User: The target is the putative catalytic core domain protein of an NTP pyrophosphohydrolase MazG, from the TACK group.

Target sequence: MTKVAVEAAEIYKELRNLVSEARKCGMEDSGSYRKLVNVLNELASALHAMLYIDKKLDPEVEEKVKEALNPPT

Starting nanobody, numbered sequentially along the chain: QVQLQESGGGLVQAGGSLRLSCTTSGFTFGIYAISWFRQAPGEEREFVGEIKSSGERTRYADSVKGRFTISRDNAKNTFYLQMNSLKTEDTAVYYCARGLWVFETDDEDWYDPWGQGTQVTVSS

Here is the predicted structure of the unmutated complex.
Amino acid sequence: MTKVAVEAAEIYKELRNLVSEARKCGMEDSGSYRKLVNVLNELASALHAMLYIDKKLDPEVEEKVKEALNPPT
Amino acid sequence: QVQLQESGGGLVQAGGSLRLSCTTSGFTFGIYAISWFRQAPGEEREFVGEIKSSGERTRYADSVKGRFTISRDNAKNTFYLQMNSLKTEDTAVYYCARGLWVFETDDEDWYDPWGQGTQVTVSS
């Protein structure tokens, strides 16, 4: 469970960066871009469920997942 | 099935206040945005503001900033649009719609489903 949550949080951060790069490259009208954005949202939903529905994470892992969803500005 | 329904529209004098409600049903799992749009006769649908389902982030169109506030009743499946200092140019049909949590957009194509709308008329 801990390994899955940490790795899912890292994947989310990488996918968010990829979506951001795709937007900068002018891909926002493509069907593939729309699919990537929807995948990102579903992954965010899964991480949120781990935090607030399942509630089975160690505090240190919780903090990593929270940081991934809401990085410092 | 996921549904949204607006209520609370009506006739109000300029300078007055009105609170709209967006009641959601069938939302079983996930995080999202609830956004308000409006459409005046002969115009395109315009973004008004949104709240993320987690409740911590709101944003507003410049034309309503400082006058409109979006909130959520955590105990109910209901979101509110509090409209203060209303102007005649706020006259429109107001819609609520479900959007994405992960990014912000004024593009209505990213919103699904939509409510049926509620009329707000501001008289001078």

All structures and binding outcomes here are predictions, with no experiment behind them.

In the first round, what does Ile31Met + Glu56Tyr do to the binder?

Advisor: Predicted affinity is essentially unchanged, so the start remains the running best. In CDR1, Met31 keeps isoleucine's backbone hydrogen bonds to target Asn41 and Ser45 and its packing against Ala44 and His48, adding packing against Ser45. Binder position 56, in CDR2, makes no lasting contact with either side chain.

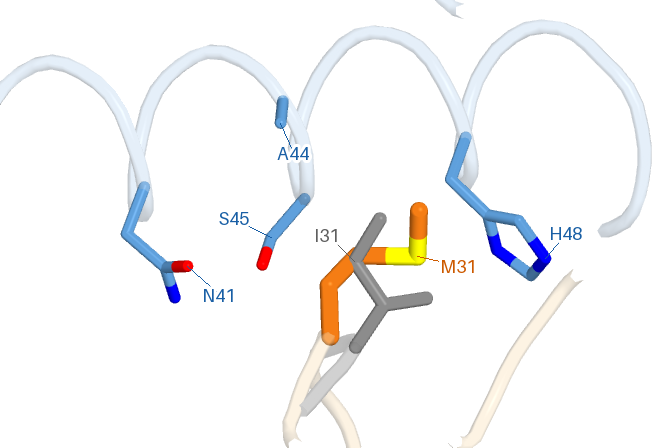
Ile31Met is shown with the old side chain in gray, the new in orange, and target Asn41, Ala44, Ser45 and His48 in blue. In every panel, a dashed line is a polar contact in that particular model; the text counts only contacts that most of the models share.

User: What about Trp110Tyr, in CDR3?

Advisor: It is expected to be a weaker binder and is set aside. Trp110 rests against target Arg34 and Val37, whereas the variant cannot be placed reliably. The smaller ring may give too little support in this sequence.

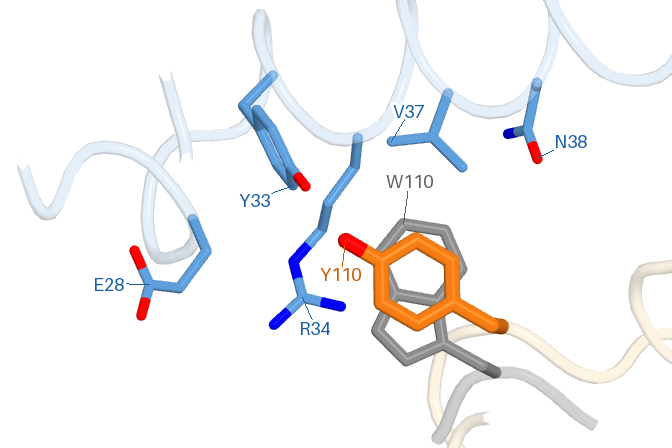
Trp110Tyr appears beside target Tyr33, Arg34 and Val37.

User: How does Arg57Phe + Trp101Val + Phe103Tyr fare?

Advisor: It comes out behind in the prediction. In the running best, CDR2's Arg57 grazes target Asn70, and CDR3's Phe103 meets target Val37. Binder Trp101 lies against target Ala44 and Leu69, with a backbone hydrogen bond to Asn41. Losing that large ring could be costly, but the variant's placement is uncertain and no mutation is isolated.

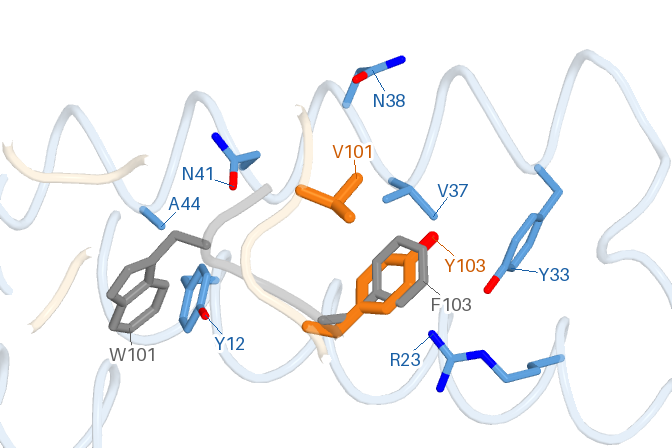
Phe103Tyr and Trp101Val are laid onto the earlier pose, near target Val37, Asn41 and Ala44.

User: And Phe29Met + Trp101Asn?

Advisor: Predicted affinity falls. Binder Phe29, in CDR1, has no consistent partner here, so suspicion rests on Asn101, which seems too small and polar to replace tryptophan against target Ala44 and Leu69. No dependable structure is available to confirm that.

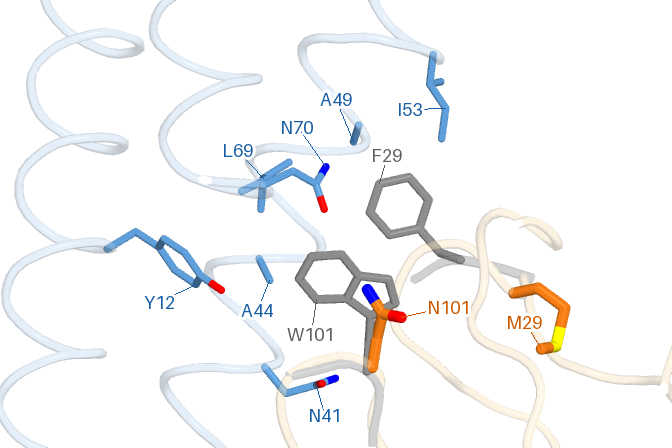
Trp101Asn and Phe29Met are overlaid on the earlier pose, with target Asn41, Ala44, Ile53 and Leu69.

User: What happens with Val102Asp + Phe103Val + Trp110Phe, all in CDR3?

Advisor: This variant is expected to bind more weakly than the start, and its pose is unresolved. Binder Val102 normally sits against target Leu40 and Asn41, with a backbone hydrogen bond to the latter. Aspartate would bring charge beside a hydrophobic residue, while the other mutations shrink the cover over target Val37. Any of these could contribute.

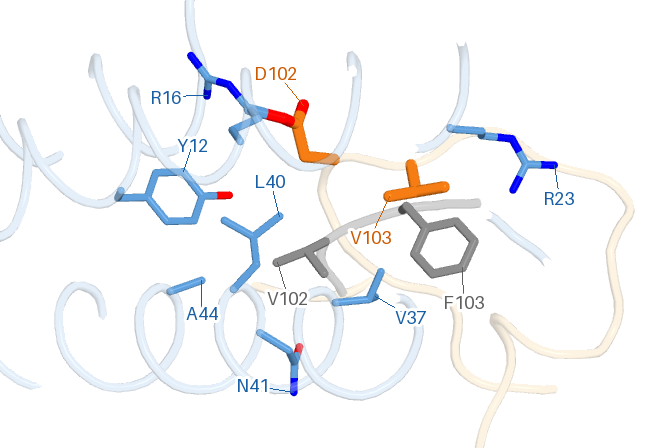
Val102Asp and Phe103Val are drawn with target Val37, Leu40 and Asn41.

User: What does Asp109Ser do on its own?

Advisor: Predicted affinity rises, making this the running best. In CDR3, Asp109 only brushes target Arg34, despite their opposite charges. Ser109 hydrogen bonds to that arginine, including through backbone, which suggests that a small hydroxyl side chain fits the local geometry better than a carboxylate.

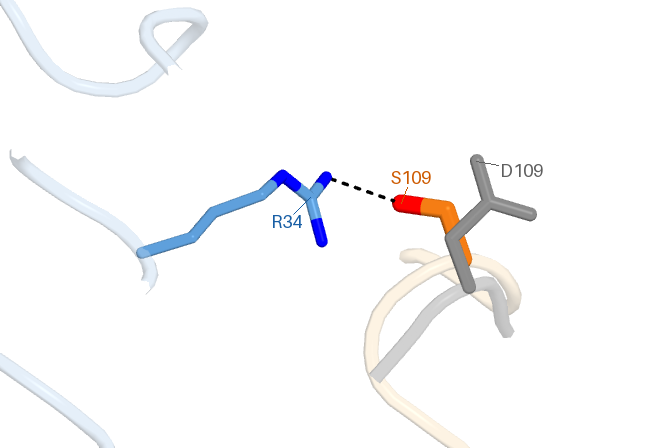
Asp109Ser is shown next to target Arg34.

User: With Ser109 carried forward, what comes of Ile31Pro + Phe103Val + Trp110Tyr?

Advisor: It comes out ahead in the prediction, and all three mutations join the running best. Pro31 stays against target Ala44 and His48 but gives up the backbone hydrogen bonds to Asn41 and Ser45. Val103 still meets target Val37, and Tyr110 covers target Arg34 and Val37.

Elsewhere, binder Trp101 and Val102 lose their backbone bonds to target Asn41. Trp101 now touches target Asn70 and hydrogen bonds to the backbone of Leu69, while binder Arg57 bonds to the backbone of target Pro71. The grip seems to shift toward the target's C-terminal loop. No single mutation earns the credit, and since Trp110Tyr alone is unfavorable in the start, context appears to matter.

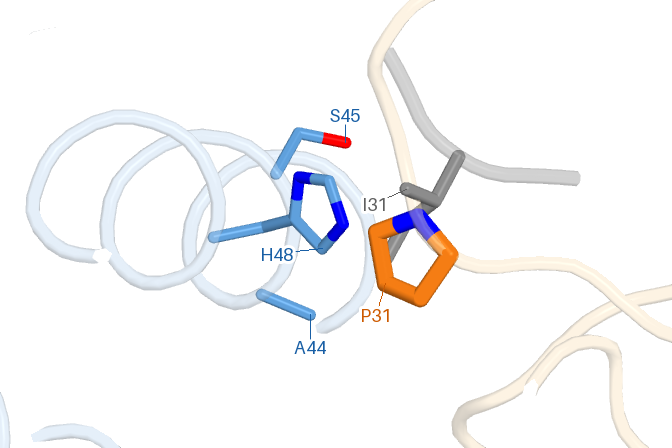
Ile31Pro appears with target Ala44, Ser45 and His48.

User: Where does Ser54Phe + Val103Ile land?

Advisor: Predicted affinity rises sharply, giving a new running best. In CDR2, Ser54 has no regular partner, but Phe54 lies against target His48 and Leu69. Ile103 keeps valine's contact with target Val37 while adding a carbon. Both plausibly bury more hydrophobic surface, though their shares cannot be separated.

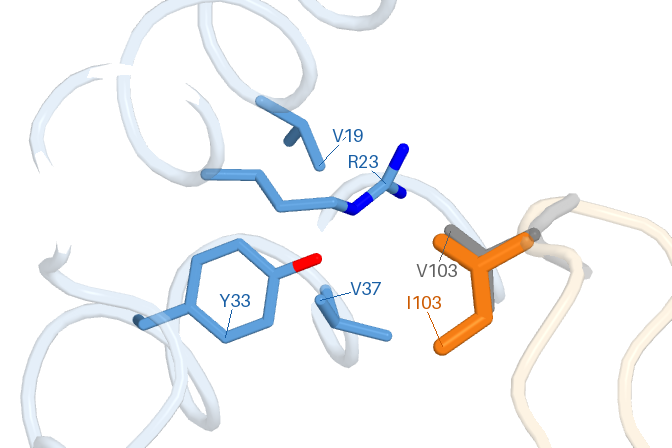
Val103Ile is drawn among target Val19, Arg23, Tyr33 and Val37.

User: Building on that design, what about Ile103Lys?

Advisor: It is expected to be a much weaker binder. Ile103 touches target Val37, while the lysine variant finds no convincing placement. A flexible, charged side chain probably suits that nonpolar spot poorly.

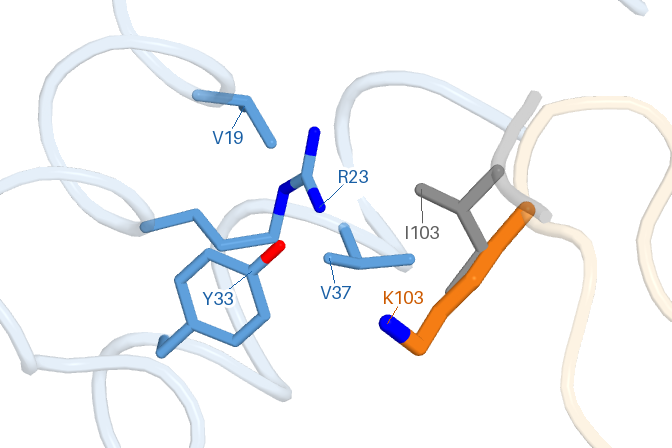
Ile103Lys is shown with target Val19, Arg23, Tyr33 and Val37.

User: How does Phe29Ser + Ile103Leu + Ser109Asp compare?

Advisor: It comes out far behind in the prediction. In the running best, Phe29 now nestles against target His48, Tyr52 and Ile53, whereas serine only skims Ile53. Leu103 retains the contact with target Val37, and Asp109 trades serine's hydrogen bond to target Arg34 for a salt bridge. Lost aromatic packing is a plausible cause, although this round also reverses the favorable Asp109Ser.

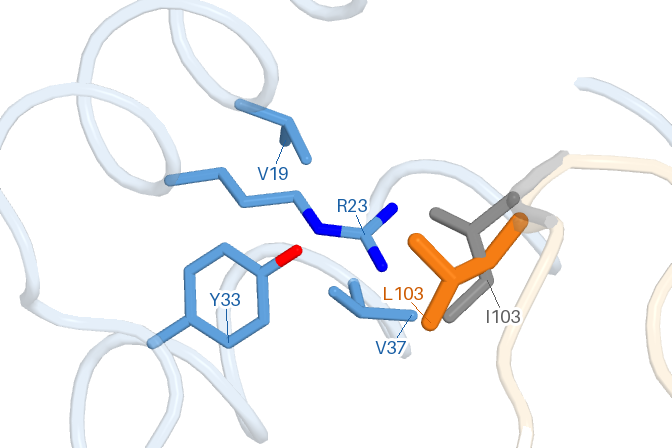
Ile103Leu appears near target Val19, Arg23, Tyr33 and Val37.

User: What is the result of Gly55Asn + Trp101Phe + Val102Ile?

Advisor: Predicted affinity falls steeply. In CDR2, Asn55 packs and hydrogen bonds with target Asn70, which glycine hardly reaches, and Ile102 keeps valine's contacts with target Tyr12, Leu40 and Asn41. Binder Phe54 also gains target Tyr52, and Tyr110 bonds to target Arg34.

However, Phe101 lacks tryptophan's ring NH. It still touches target Leu69 but loses the bond to its backbone and the contact with Asn70. Binder Ile103 also leaves target Val37. These losses apparently outweigh the gains.

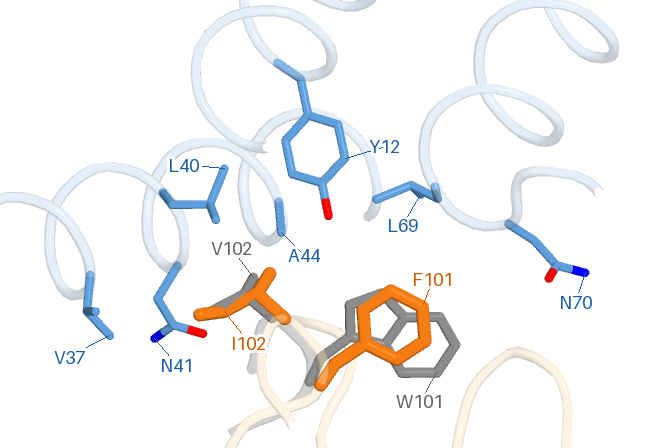
Val102Ile and Trp101Phe are drawn with target Tyr12, Leu40, Asn41, Leu69 and Asn70.

User: And Arg57Tyr + Ile103Met + Tyr110Leu?

Advisor: A much weaker binder is expected. Tyr57 leans on target Pro71 and Thr73, replacing arginine's hydrogen bonds to Asn70 and the Pro71 backbone. Met103 lets go of target Val37, and Leu110 keeps only a glancing touch on target Arg34 where tyrosine covers both Arg34 and Val37. Two separate patches change, so the cost may be shared.

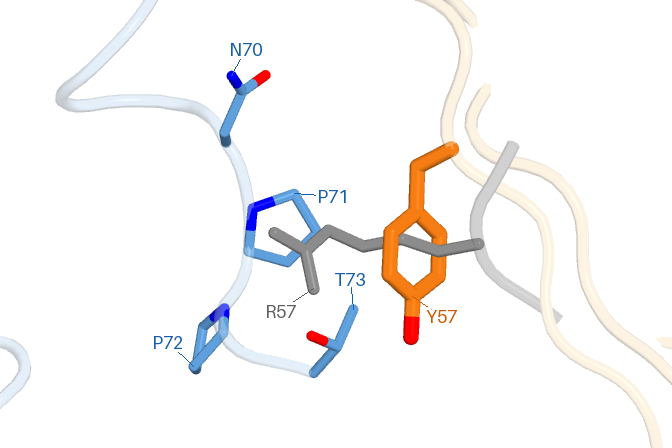
Arg57Tyr is shown beside target Asn70, Pro71, Pro72 and Thr73.

User: What does Tyr110Gln do alone?

Advisor: Predicted affinity drops a long way. Gln110 holds neither target Arg34 nor Val37, and neighboring binder Ser109 loses its hydrogen bond to Arg34. The ring may both supply packing surface and steady the arginine for serine.

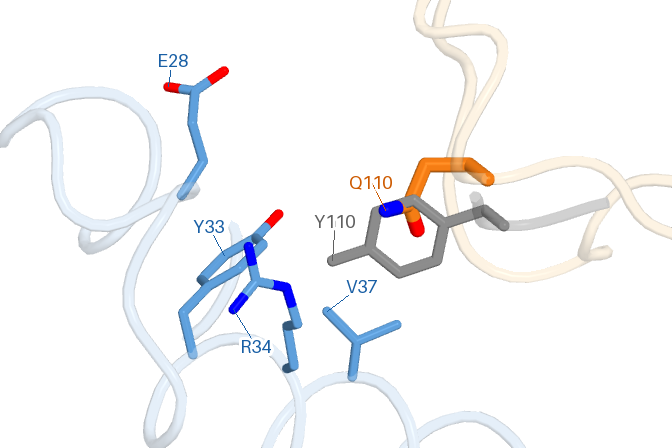
Tyr110Gln appears with target Glu28, Tyr33, Arg34 and Val37.

User: What about the combination Gly30Asn + Asp107Glu + Tyr110Gln?

Advisor: It also trails the running best by a wide margin in the prediction. Binder Gly30 and Asp107 ordinarily just graze target His48 and Arg34, respectively. The variant has no trustworthy pose, but losing Tyr110 could be explanation enough, given the previous round.

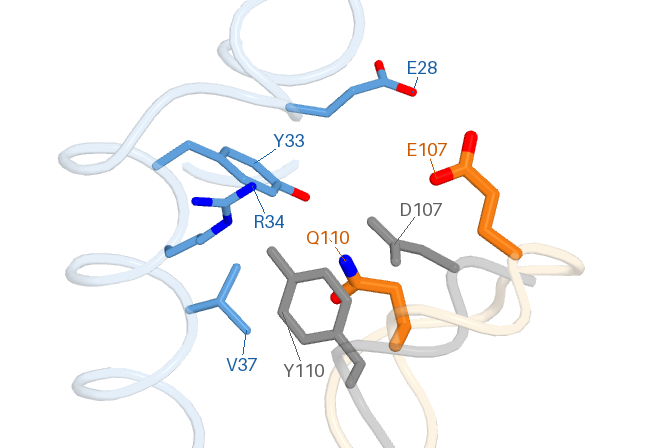
Tyr110Gln and Asp107Glu are drawn near target Glu28, Tyr33, Arg34 and Val37.

User: How does Tyr110Glu turn out?

Advisor: It is expected to bind far more weakly. Glu110 forms a salt bridge with target Arg34 in place of the ring's packing. Meanwhile, binder Ser109 loses its bond to that arginine, and Ile103 loses target Val37. Charge pairing seems a poor substitute for a broad aromatic face here.

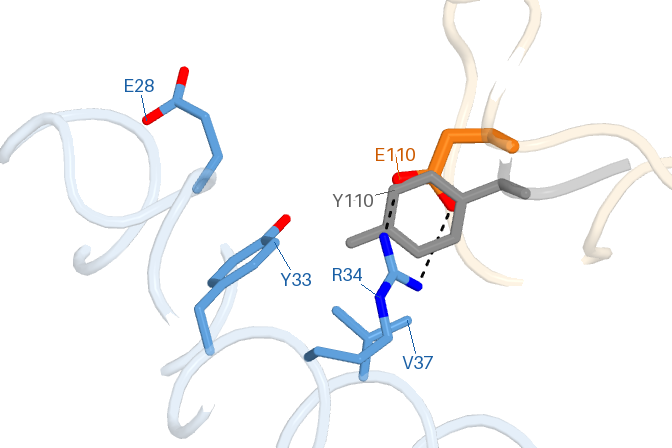
Tyr110Glu is shown among target Glu28, Tyr33, Arg34 and Val37.

User: What follows from Phe29Val + Val102Thr + Asp107Gln?

Advisor: Predicted affinity falls heavily, and the variant's contacts are too uncertain to read. Val29 removes the ring facing target His48, Tyr52 and Ile53, while Thr102 would put a hydroxyl beside target Tyr12 and Leu40. Either could disrupt hydrophobic packing. Gln107 also removes a charge lightly touching target Arg34.

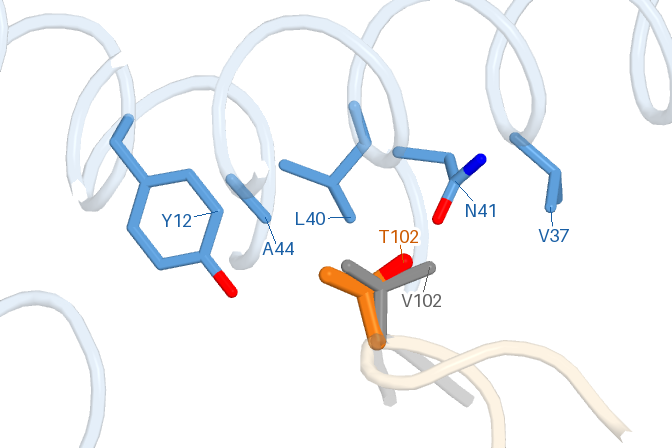
Val102Thr is laid onto the earlier pose, with target Tyr12, Leu40 and Asn41.

User: And Gly30Asn + Leu100Pro + Tyr110Trp?

Advisor: It comes out behind in the prediction. Trp110 keeps target Arg34 and Val37 and adds Tyr33. Asn30 skims target Ser45 instead of His48, and Pro100, in CDR3, drops leucine's faint contacts with target Val37 and Asn41. Elsewhere, binder Pro31 loses target Ala44, Val102 loses target Tyr12, and Trp101 no longer bonds to the target's Leu69 backbone. Pro100 may distort the loop, though its effect is not isolated.

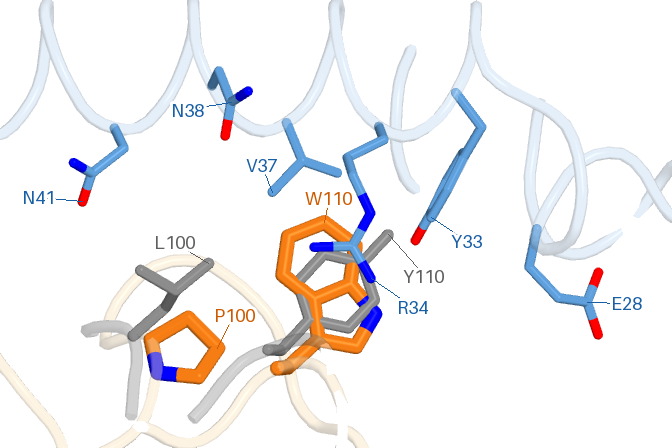
Tyr110Trp and Leu100Pro appear with target Tyr33, Arg34, Val37 and Asn41.

User: Which design is best overall?

Advisor: The design carrying Ile31Pro + Ser54Phe + Phe103Ile + Asp109Ser + Trp110Tyr ranks highest. It is expected to be a much stronger binder than the start, with moderate confidence in its modelled interface.

Its sequence is: QVQLQESGGGLVQAGGSLRLSCTTSGFTFGPYAISWFRQAPGEEREFVGEIKSFGERTRYADSVKGRFTISRDNAKNTFYLQMNSLKTEDTAVYYCARGLWVIETDDESYYDPWGQGTQVTVSS

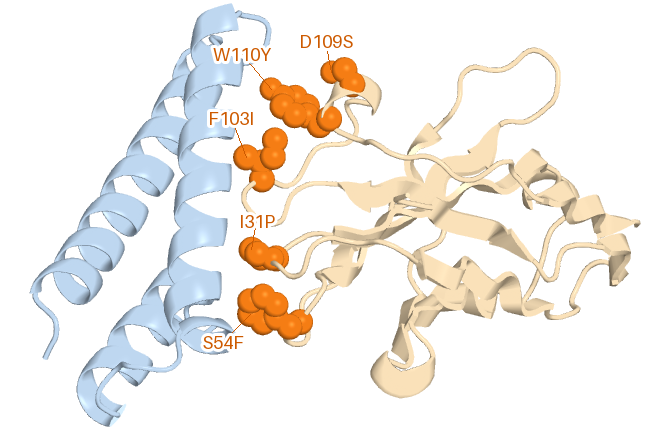
The whole final complex shows the target in pale blue and the binder in pale orange, with side chains that differ from the start as orange spheres.

User: What does this target want from a binder?

Advisor: The predictions favor hydrophobic cover along the target's helices. Around target His48, that means aromatic rings at binder positions 29 and 54, with Pro31 alongside. In CDR3, it means Val102 against target Tyr12 and Leu40, Ile103 against target Val37, and an aromatic at 110 over target Arg34 and Val37.

They also favor well-placed hydrogen bonds: binder Ser109 to target Arg34, Trp101 to the target's Leu69 backbone, and Arg57 to target Asn70 and Pro71.

The clearest things to avoid, judging by single mutations, are lysine at 103, aspartate at 109, and glutamine or glutamate at 110. Shrinking Phe29, replacing Trp101 or making position 102 polar also looks unfavorable, though that evidence comes from combined mutations. A new salt bridge to target Arg34 is not predicted to make up for lost packing.